# Fitting an antibody Fv to an XRE family regulator

The starting design was an antibody Fv that sat across a helix and neighbouring loops of an XRE family transcriptional regulator from the Microgenomates group.

Target sequence: MDKKEWEVQAKKFGRKLAMLRTERKVTQEDLSWGMQVDRTYISLLERGLRNPTLKRLWQISKVLKVPLTELVKF

Starting design: VH: QVQLVQSGAEVKKPGSSVKVSCKASGYTFTSHATHWVRQAPGQGLEWIGVIIPRIDVAAYNQKFKGRATITADKSTSTAYMELSSLRSEDTAVYYCARLLGWGGEYINLLDVWGQGTLVTVSS VL: QIQLTQSPSSLSASVGDRVTITCSASSSVEYMYWYQQKPGKAPKAWIYKTSNLASGVPSRFSGSGSGTDYTLTISSLQPEDFATYYCQQGKNGVITFGGGTKVEIK

The two are predicted to dock like this:
Amino acid sequence: MDKKEWEVQAKKFGRKLAMLRTERKVTQEDLSWGMQVDRTYISLLERGLRNPTLKRLWQISKVLKVPLTELVKF
Amino acid sequence: QVQLVQSGAEVKKPGSSVKVSCKASGYTFTSHATHWVRQAPGQGLEWIGVIIPRIDVAAYNQKFKGRATITADKSTSTAYMELSSLRSEDTAVYYCARLLGWGGEYINLLDVWGQGTLVTVSS
Amino acid sequence: QIQLTQSPSSLSASVGDRVTITCSASSSVEYMYWYQQKPGKAPKAWIYKTSNLASGVPSRFSGSGSGTDYTLTISSLQPEDFATYYCQQGKNGVITFGGGTKVEIK
């Protein structure tokens, strides 16, 4: 996978995350407190500028109450 | 007027539990996180954790993980903090505080505080 | 967790003196927050985002700093400024407070 191909996928994930979060009326600040991360991390992740670990994906699924399988369908 | 009103003082024996309530009024409870902070006599402020009522998610200071449980009842605009396995060093005034939060900017300010609840743990 | 070290732990100064309280973080933070607490009362929001005064805070108070080093300054100490002042940060969803600085008027 070249660098540009991954950048496309990271942005797709970021948009999926923003969609799931806003559908649940969760602010970036809410998510950051629930995950105990900086909101800057959430903002960068939704812009496709971070690669989340599996642990981070698990945290997101718990806070948003979204199955991990749904979260990774982007 | 924005305010947080806490339950009254409690005297507890070591090994028991206490649950402190914090009723919000004058604002939309679900739009703000509610934090819990304690202060032992003559000592500084210590953060316990936070509840985000909109999504019913709590996060904790690692020191209190396993002993503290923070919850919220959206229908009564009330936050709760329960501390179990009490020890004498848990004697403190327990405060709830509203996080000043709104879109567009990060503001980690606890702008409105409850009056405090003294919890005394003695044998 | 980011530890905040306040200095001094207490001070005594005369009315009209310039007072400076420092808060040093164990690692870099974006902003510092300050609270005033008088005996028997809950803390009050005092300074937010390093340098902004909360509502009703007299203009003799100021805040500054960046990275790990932050200050609260009272340009001309008044009798009503007797209180304990705490710094606070919230990076990574974890709040920590400084140990407090008790200000006494001579």

All structures and binding outcomes here were computed, not measured. Numbering runs sequentially along each chain. Binder residues are marked VH or VL, and unmarked residues belong to the target.

VH His35, VH Ile52, VH Leu99 and VL Ile95 surrounded the target's Trp33. CDR-H2 also reached Lys25, Val26, Asp30, Val63 and Lys65, while both chains met Gln36. Each mutant was built on the best design so far, called the reference, and compared with it.

## Trp33 and its surroundings

VH p.Ile52Val/p.Leu99Asp changed two residues lying against Trp33, the first of which also touched Asp30. The modelled interface deteriorated sharply, and no reliable pose emerged. Burying a carboxylate beside the indole was probably costly, although the shorter valine may have contributed.

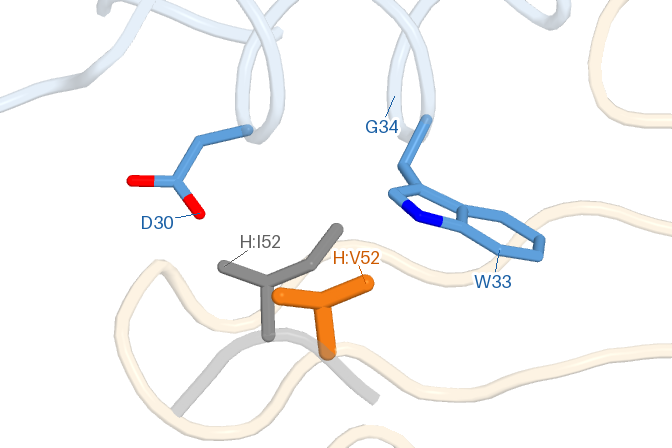
VH p.Ile52Val near Asp30, Trp33 and Gly34, with the old side chain gray, the new one orange and target residues blue. In every panel, a dashed line is a polar contact in that particular model; the text counts only contacts that most of the models share.

In VH p.Ala59Arg/VL p.Asn92Phe, the alanine had rested against Gln36 and the asparagine had grazed Gln36, Val37 and Asp38. A large deterioration followed. The binder could not be placed with confidence, so crowding near Gln36 by two larger side chains is only a guess.

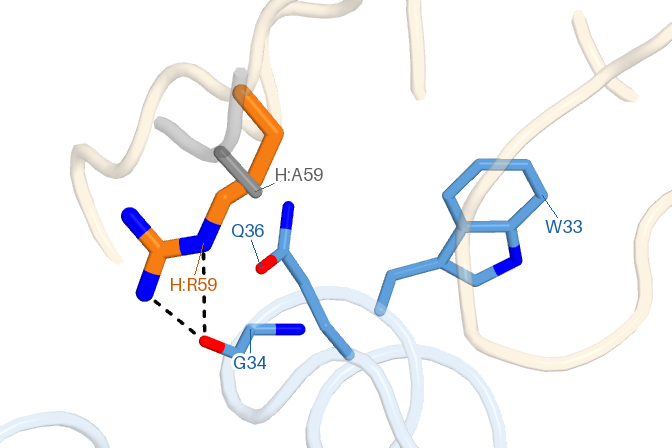
VH p.Ala59Arg beside Trp33, Gly34 and Gln36.

VH p.Ile55Met/VL p.Asn92Trp replaced the same asparagine, along with an isoleucine that touched Val26 and hydrogen-bonded to Lys65 through its backbone. The modelled interface deteriorated, leaving an uncertain pose and no contacts to explain why.

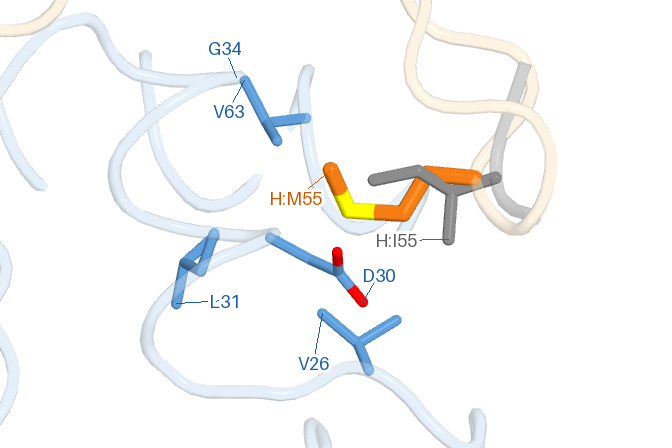
VH p.Ile55Met among Val26, Asp30 and Val63.

VH p.Gly101Arg/VL p.Gly90Asn added side chains where glycines had only brushed Glu29 and Trp33, respectively. The modelled interface improved greatly, and this mutant became the reference. VL Asn90 lay against Trp33, whereas VH Arg101 hardly reached Thr27. Elsewhere, VH Ile55 met Val63, and the backbones of VH Asp56 and VH Tyr106 bonded to Lys65 and Glu29. Replacing flexible glycines may have steadied the loops, but neither change can be credited alone.

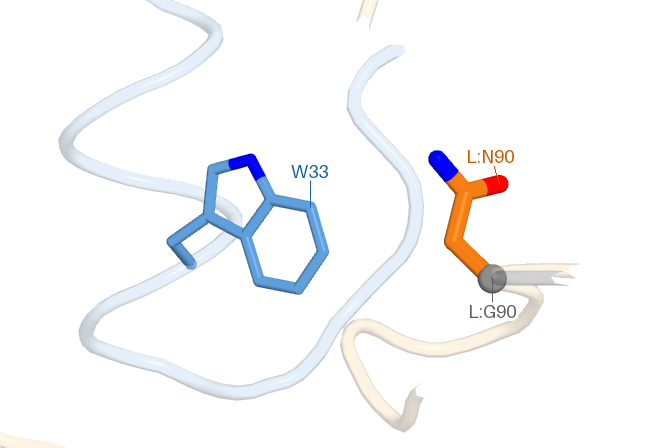
VL p.Gly90Asn next to Trp33.

## CDR-L3 and the heavy-chain loops

VL p.Lys91Glu/p.Gly93Gln altered a lysine at the edge of Asp38 and a glycine whose backbone bonded to Gln36. The modelled interface deteriorated. VL Gln93 hydrogen-bonded to Ser32 and Trp33, but VL Glu91 brought negative charge close to Asp38, and backbone bonds to Glu29, Asp38 and Lys65 disappeared. Repulsion plausibly outweighed the glutamine's new contacts.

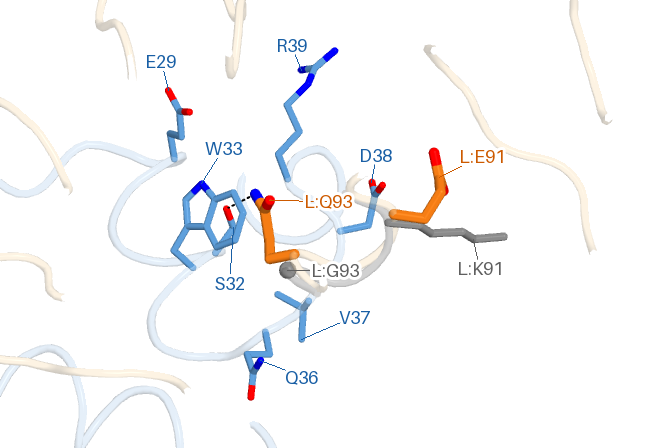
VL p.Lys91Glu/p.Gly93Gln with Ser32, Trp33, Gln36 and Asp38.

VH p.Asp56Gly/p.Val57Gln/p.Leu99Ser involved a backbone bond to Lys65 and hydrophobic contacts with Val63 and Trp33, in that order. The deterioration was severe, with no dependable pose. Polar side chains probably suited those two nonpolar contacts poorly, and glycine may have loosened CDR-H2.

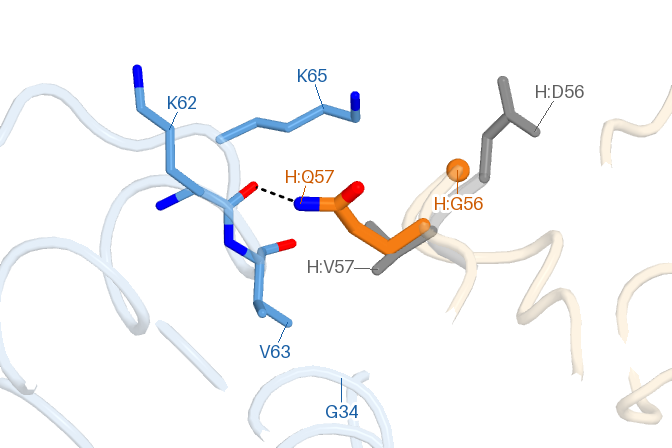
VH p.Asp56Gly/p.Val57Gln near Val63 and Lys65.

Before VH p.His35Leu/p.Arg101Thr/p.Glu105Tyr, the histidine leaned on Trp33, while the arginine and glutamate skimmed Thr27 and Glu29. This combination made the modelled interface deteriorate. VH Thr101 met Glu29 and VH Arg54 formed a salt bridge with Asp30, but VH Leu35 and VH Tyr105 found no lasting partner. A Val63 contact and backbone bonds to Glu29 and Lys65 also went. Uncovering part of Trp33 was a likely cost.

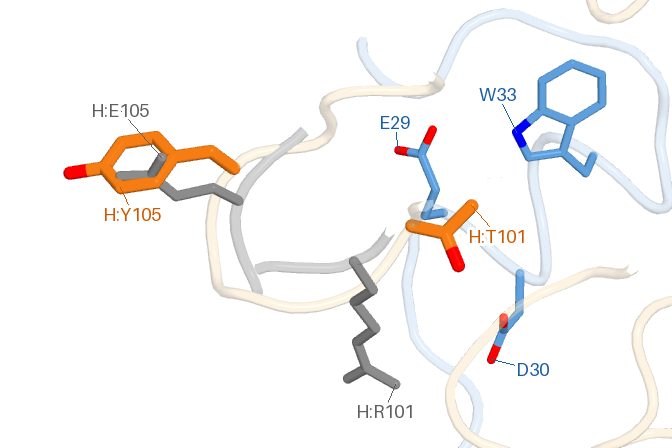
VH p.Arg101Thr/p.Glu105Tyr near Glu29, Asp30 and Trp33, with the old binder overlaid on the new pose.

VL p.Asn90Leu/p.Lys91Asn/p.Gly93Asn changed residues that had, respectively, contacted Trp33, grazed Asp38 and made a backbone bond to Gln36. The modelled interface deteriorated here too. VL Asn93 bonded to Ser32 and Val37 and touched Trp33, yet VL Leu90 scarcely reached the indole and VH Asn108 lost its hydrogen bond to it. With the lysine gone, VL Glu30 sat close to Asp38, again suggesting charge repulsion.

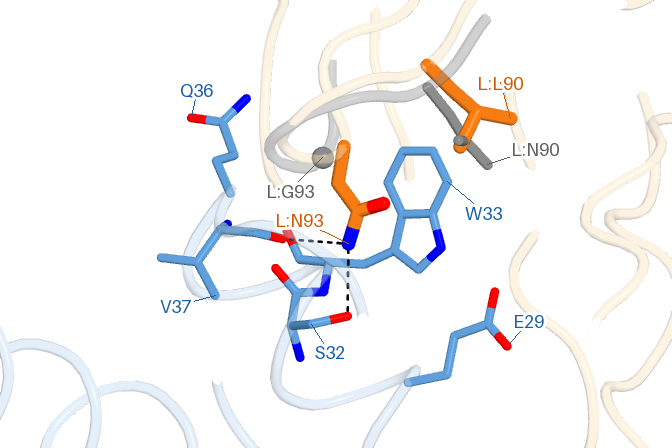
VL p.Asn90Leu/p.Gly93Asn with Ser32, Trp33 and Val37.

In VH p.Ile52Leu/VL p.Glu30Lys/p.Asn92Ser, the isoleucine had touched Asp30 and Trp33, the glutamate had brushed Thr40, and the asparagine's backbone had bonded to Asp38. The modelled interface held level, so the reference stayed. VH Leu52 kept both contacts, as suits a similar aliphatic side chain. VL Ser92 kept the bond and added Val37, while VL Lys30 had no steady partner. Contacts lost elsewhere with Val63 and Trp33 may have offset any gain.

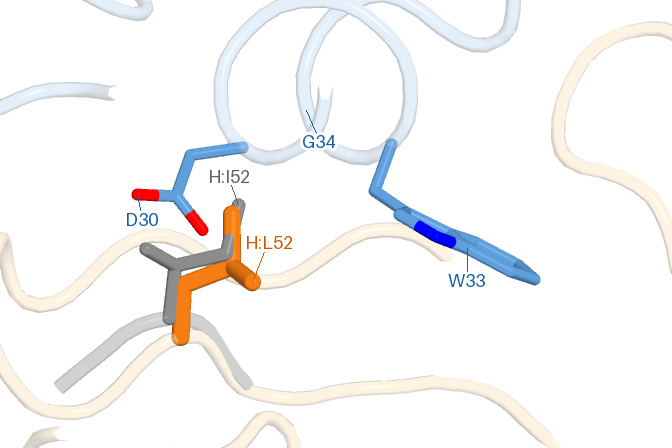
VH p.Ile52Leu beside Asp30, Trp33 and Gly34.

## The stretch from Asp30 to Asp38

VH p.Ala33Phe/VL p.Gly93Gln/p.Val94Thr replaced an alanine without stable contacts, the glycine bonded to Gln36, and a valine that skimmed Trp33 and Gln36. The modelled interface improved, and all three changes were carried forward. VH Phe33 settled against Trp33, which VH Ile52 no longer touched. VL Gln93 lay along Ser32, Trp33 and Gln36, bonding to Ser32 while keeping the backbone bond. VL Thr94 hydrogen-bonded to Gln36, and VH Arg54 paired with Asp30.

Aromatic packing flanked by neutral hydrogen-bonding groups seems to suit this surface. The same glutamine had been part of a deterioration alongside VL Glu91, so its companions evidently mattered.

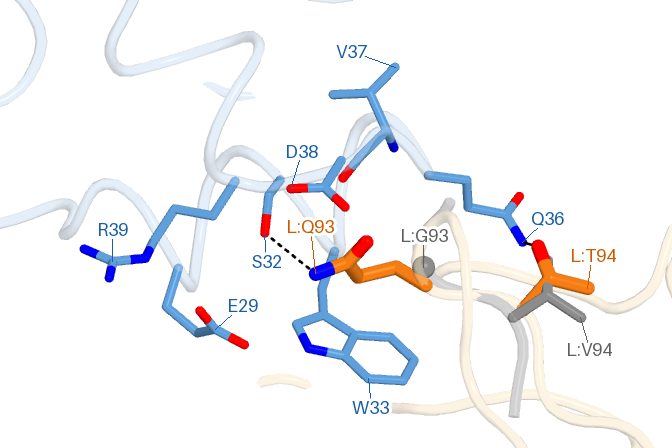
VL p.Gly93Gln/p.Val94Thr with Ser32, Trp33 and Gln36.

VH p.Ala59Tyr/VL p.Gln93Leu/p.Thr94Tyr changed three residues that all contacted Gln36. The modelled interface deteriorated steeply, and no trustworthy pose remained. Two tyrosines may have overfilled the space, and a leucine side chain cannot hydrogen-bond to Ser32.

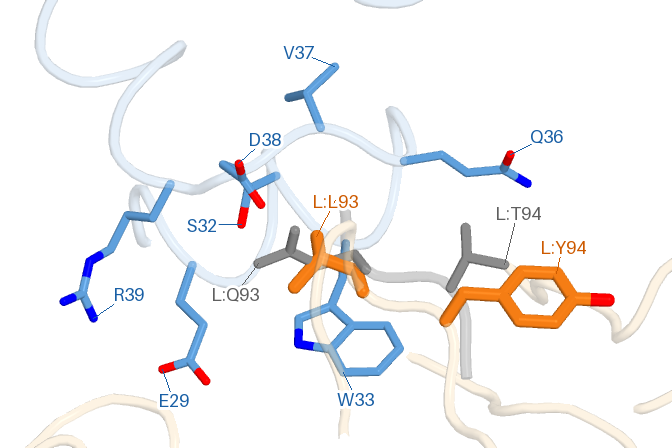
VL p.Gln93Leu/p.Thr94Tyr near Ser32, Trp33 and Gln36.

VH p.Ile52Phe/p.Asn108Ser/VL p.Asn92Thr exchanged the isoleucine on Asp30 and two lightly engaged asparagines, one by Glu29 and Trp33, the other by Gln36 to Asp38. The result was a large deterioration. The replacements made much the same contacts, and VH Arg101 gained a salt bridge with Asp30. However, VL Gln93 and VL Thr94 lost their bonds to Gln36, and VH Ile55 left Asp30. The bulkier ring may have shifted the binder.

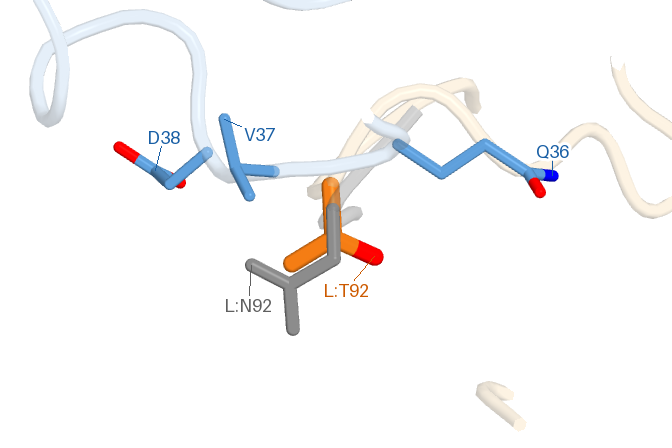
VL p.Asn92Thr beside Gln36, Val37 and Asp38.

VH p.Ile52Tyr/VL p.Asn92Ser/p.Gln93Asn revisited the isoleucine on Asp30 and the asparagine near Val37, and shortened the glutamine spanning Ser32, Trp33 and Gln36. Again the modelled interface deteriorated sharply. VH Tyr52 still touched Asp30, and the new VL residues bonded to Ser32, Trp33, Val37 and Asp38. Yet VL Asn93 missed Gln36, VL Thr94 lost its bond there, and VH Ile55 left Asp30. The added hydrogen bonds apparently could not compensate.

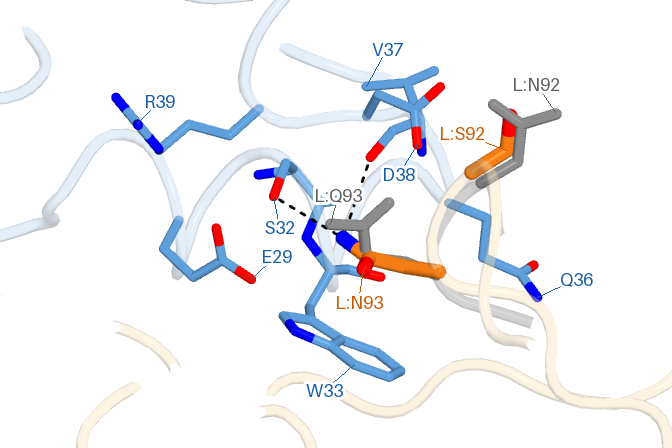
VL p.Asn92Ser/p.Gln93Asn with Ser32, Trp33, Gln36 and Val37.

For VH p.Ile52Leu/VL p.Asn90Thr, the old residues lay against Asp30 and, by now only lightly, Trp33. The modelled interface was essentially unchanged, and neither change was kept. VH Leu52 preserved the Asp30 contact and VL Thr90 rested on Trp33, suggesting that both sites accept similarly sized substitutes.

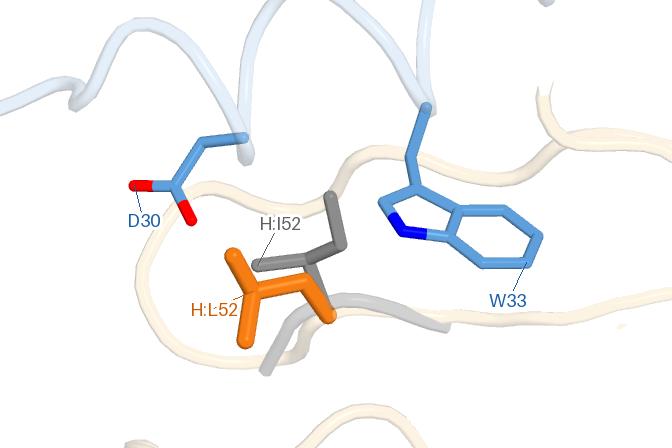
VH p.Ile52Leu next to Asp30 and Trp33.

VH p.Phe33Met/VL p.Asn92Asp/p.Gln93Asp replaced the ring on Trp33, the asparagine bordering Asp38, and the glutamine bonded to Ser32 and Gln36. The modelled interface deteriorated heavily. VH Met33 still touched Trp33, and VL Asp93 bonded to Ser32 and Trp33, but both CDR-L3 bonds to Gln36 vanished. VL Asp92 sat close to Asp38, making repulsion a likely contributor.

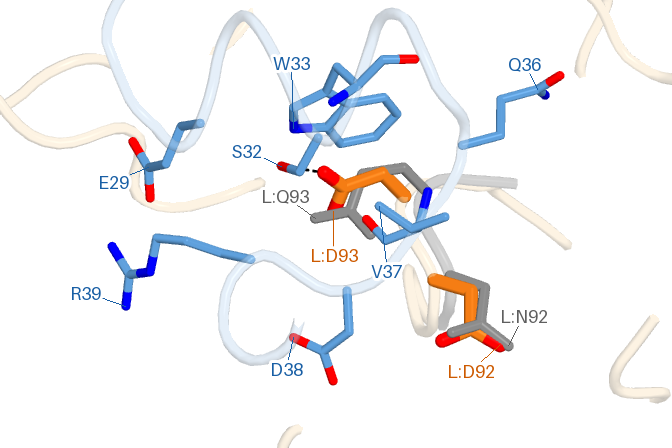
VL p.Asn92Asp/p.Gln93Asp near Ser32, Trp33, Gln36 and Asp38.

## CDR-H2 and its neighbours

VH p.Arg54Lys/p.Ile55Leu changed an arginine that held Asp30 and the Lys25 backbone, and an isoleucine touching Val26, Asp30 and Lys65. The modelled interface deteriorated. VH Leu55 kept its contacts and took over Val63 from VH Val57, but VH Lys54 only grazed the arginine's partners. A single amine probably could not bridge two groups as the broad guanidinium had.

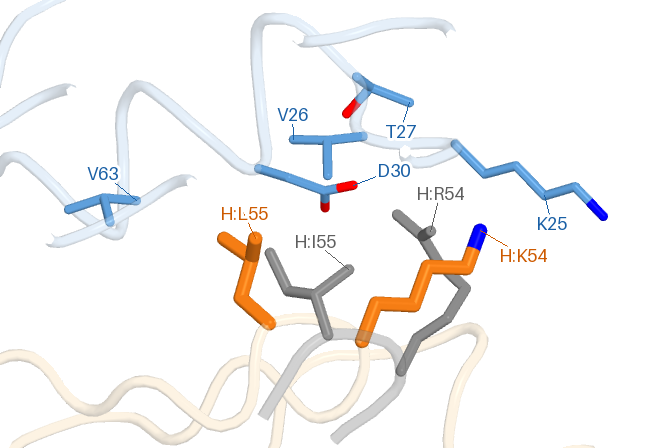
VH p.Arg54Lys/p.Ile55Leu with Lys25, Val26, Asp30 and Val63.

VH p.His32Tyr/p.Pro53Ala/p.Trp102Ala altered three residues with no persistent hold on the target. The modelled interface improved, making this mutant the reference. None of the replacements engaged the target either, and VL Gln93 lost its backbone bond to Gln36. The contacts do not explain the gain, though an effect on loop shape is possible.

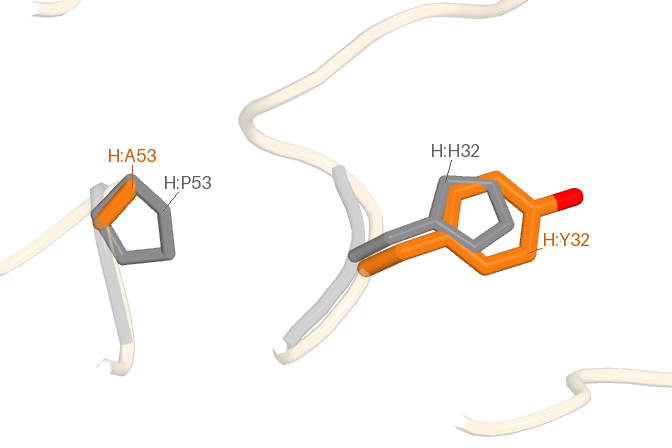
VH p.His32Tyr/p.Pro53Ala, with no target residue near enough to draw.

## The whole interface

That mutant was the best overall, with a confidently modelled interface that was greatly improved over the start. It carried VH p.His32Tyr/p.Ala33Phe/p.Pro53Ala/p.Gly101Arg/p.Trp102Ala and VL p.Gly90Asn/p.Gly93Gln/p.Val94Thr.

Final design: VH: QVQLVQSGAEVKKPGSSVKVSCKASGYTFTSYFTHWVRQAPGQGLEWIGVIIARIDVAAYNQKFKGRATITADKSTSTAYMELSSLRSEDTAVYYCARLLRAGGEYINLLDVWGQGTLVTVSS VL: QIQLTQSPSSLSASVGDRVTITCSASSSVEYMYWYQQKPGKAPKAWIYKTSNLASGVPSRFSGSGSGTDYTLTISSLQPEDFATYYCQQNKNQTITFGGGTKVEIK

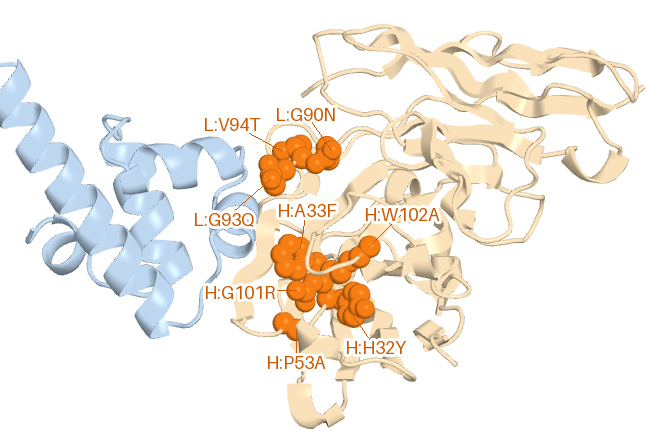
The final complex, with the target pale blue, the binder pale orange and side chains differing from the start as orange spheres.

The predictions favor enclosing Trp33 with aromatic and aliphatic side chains, here VH Phe33, VH His35, VH Leu99 and VL Ile95. Beside it, they favor neutral polar residues, with VL Gln93 bonding to Ser32 and VL Thr94 to Gln36. In CDR-H2 they favor isoleucine or leucine at VH 52, arginine at VH 54 for Lys25 and Asp30, and hydrophobic residues at VH 55 and VH 57 for Val26 and Val63.

Because every mutant combined changes, the warnings are inferences. The predictions disfavor polar residues at VH 99, aromatic rings at VH 52 or VL 92, bulk at VH 59, loss of the VL Thr94 bond to Gln36, and acidic CDR-L3 side chains near Asp38.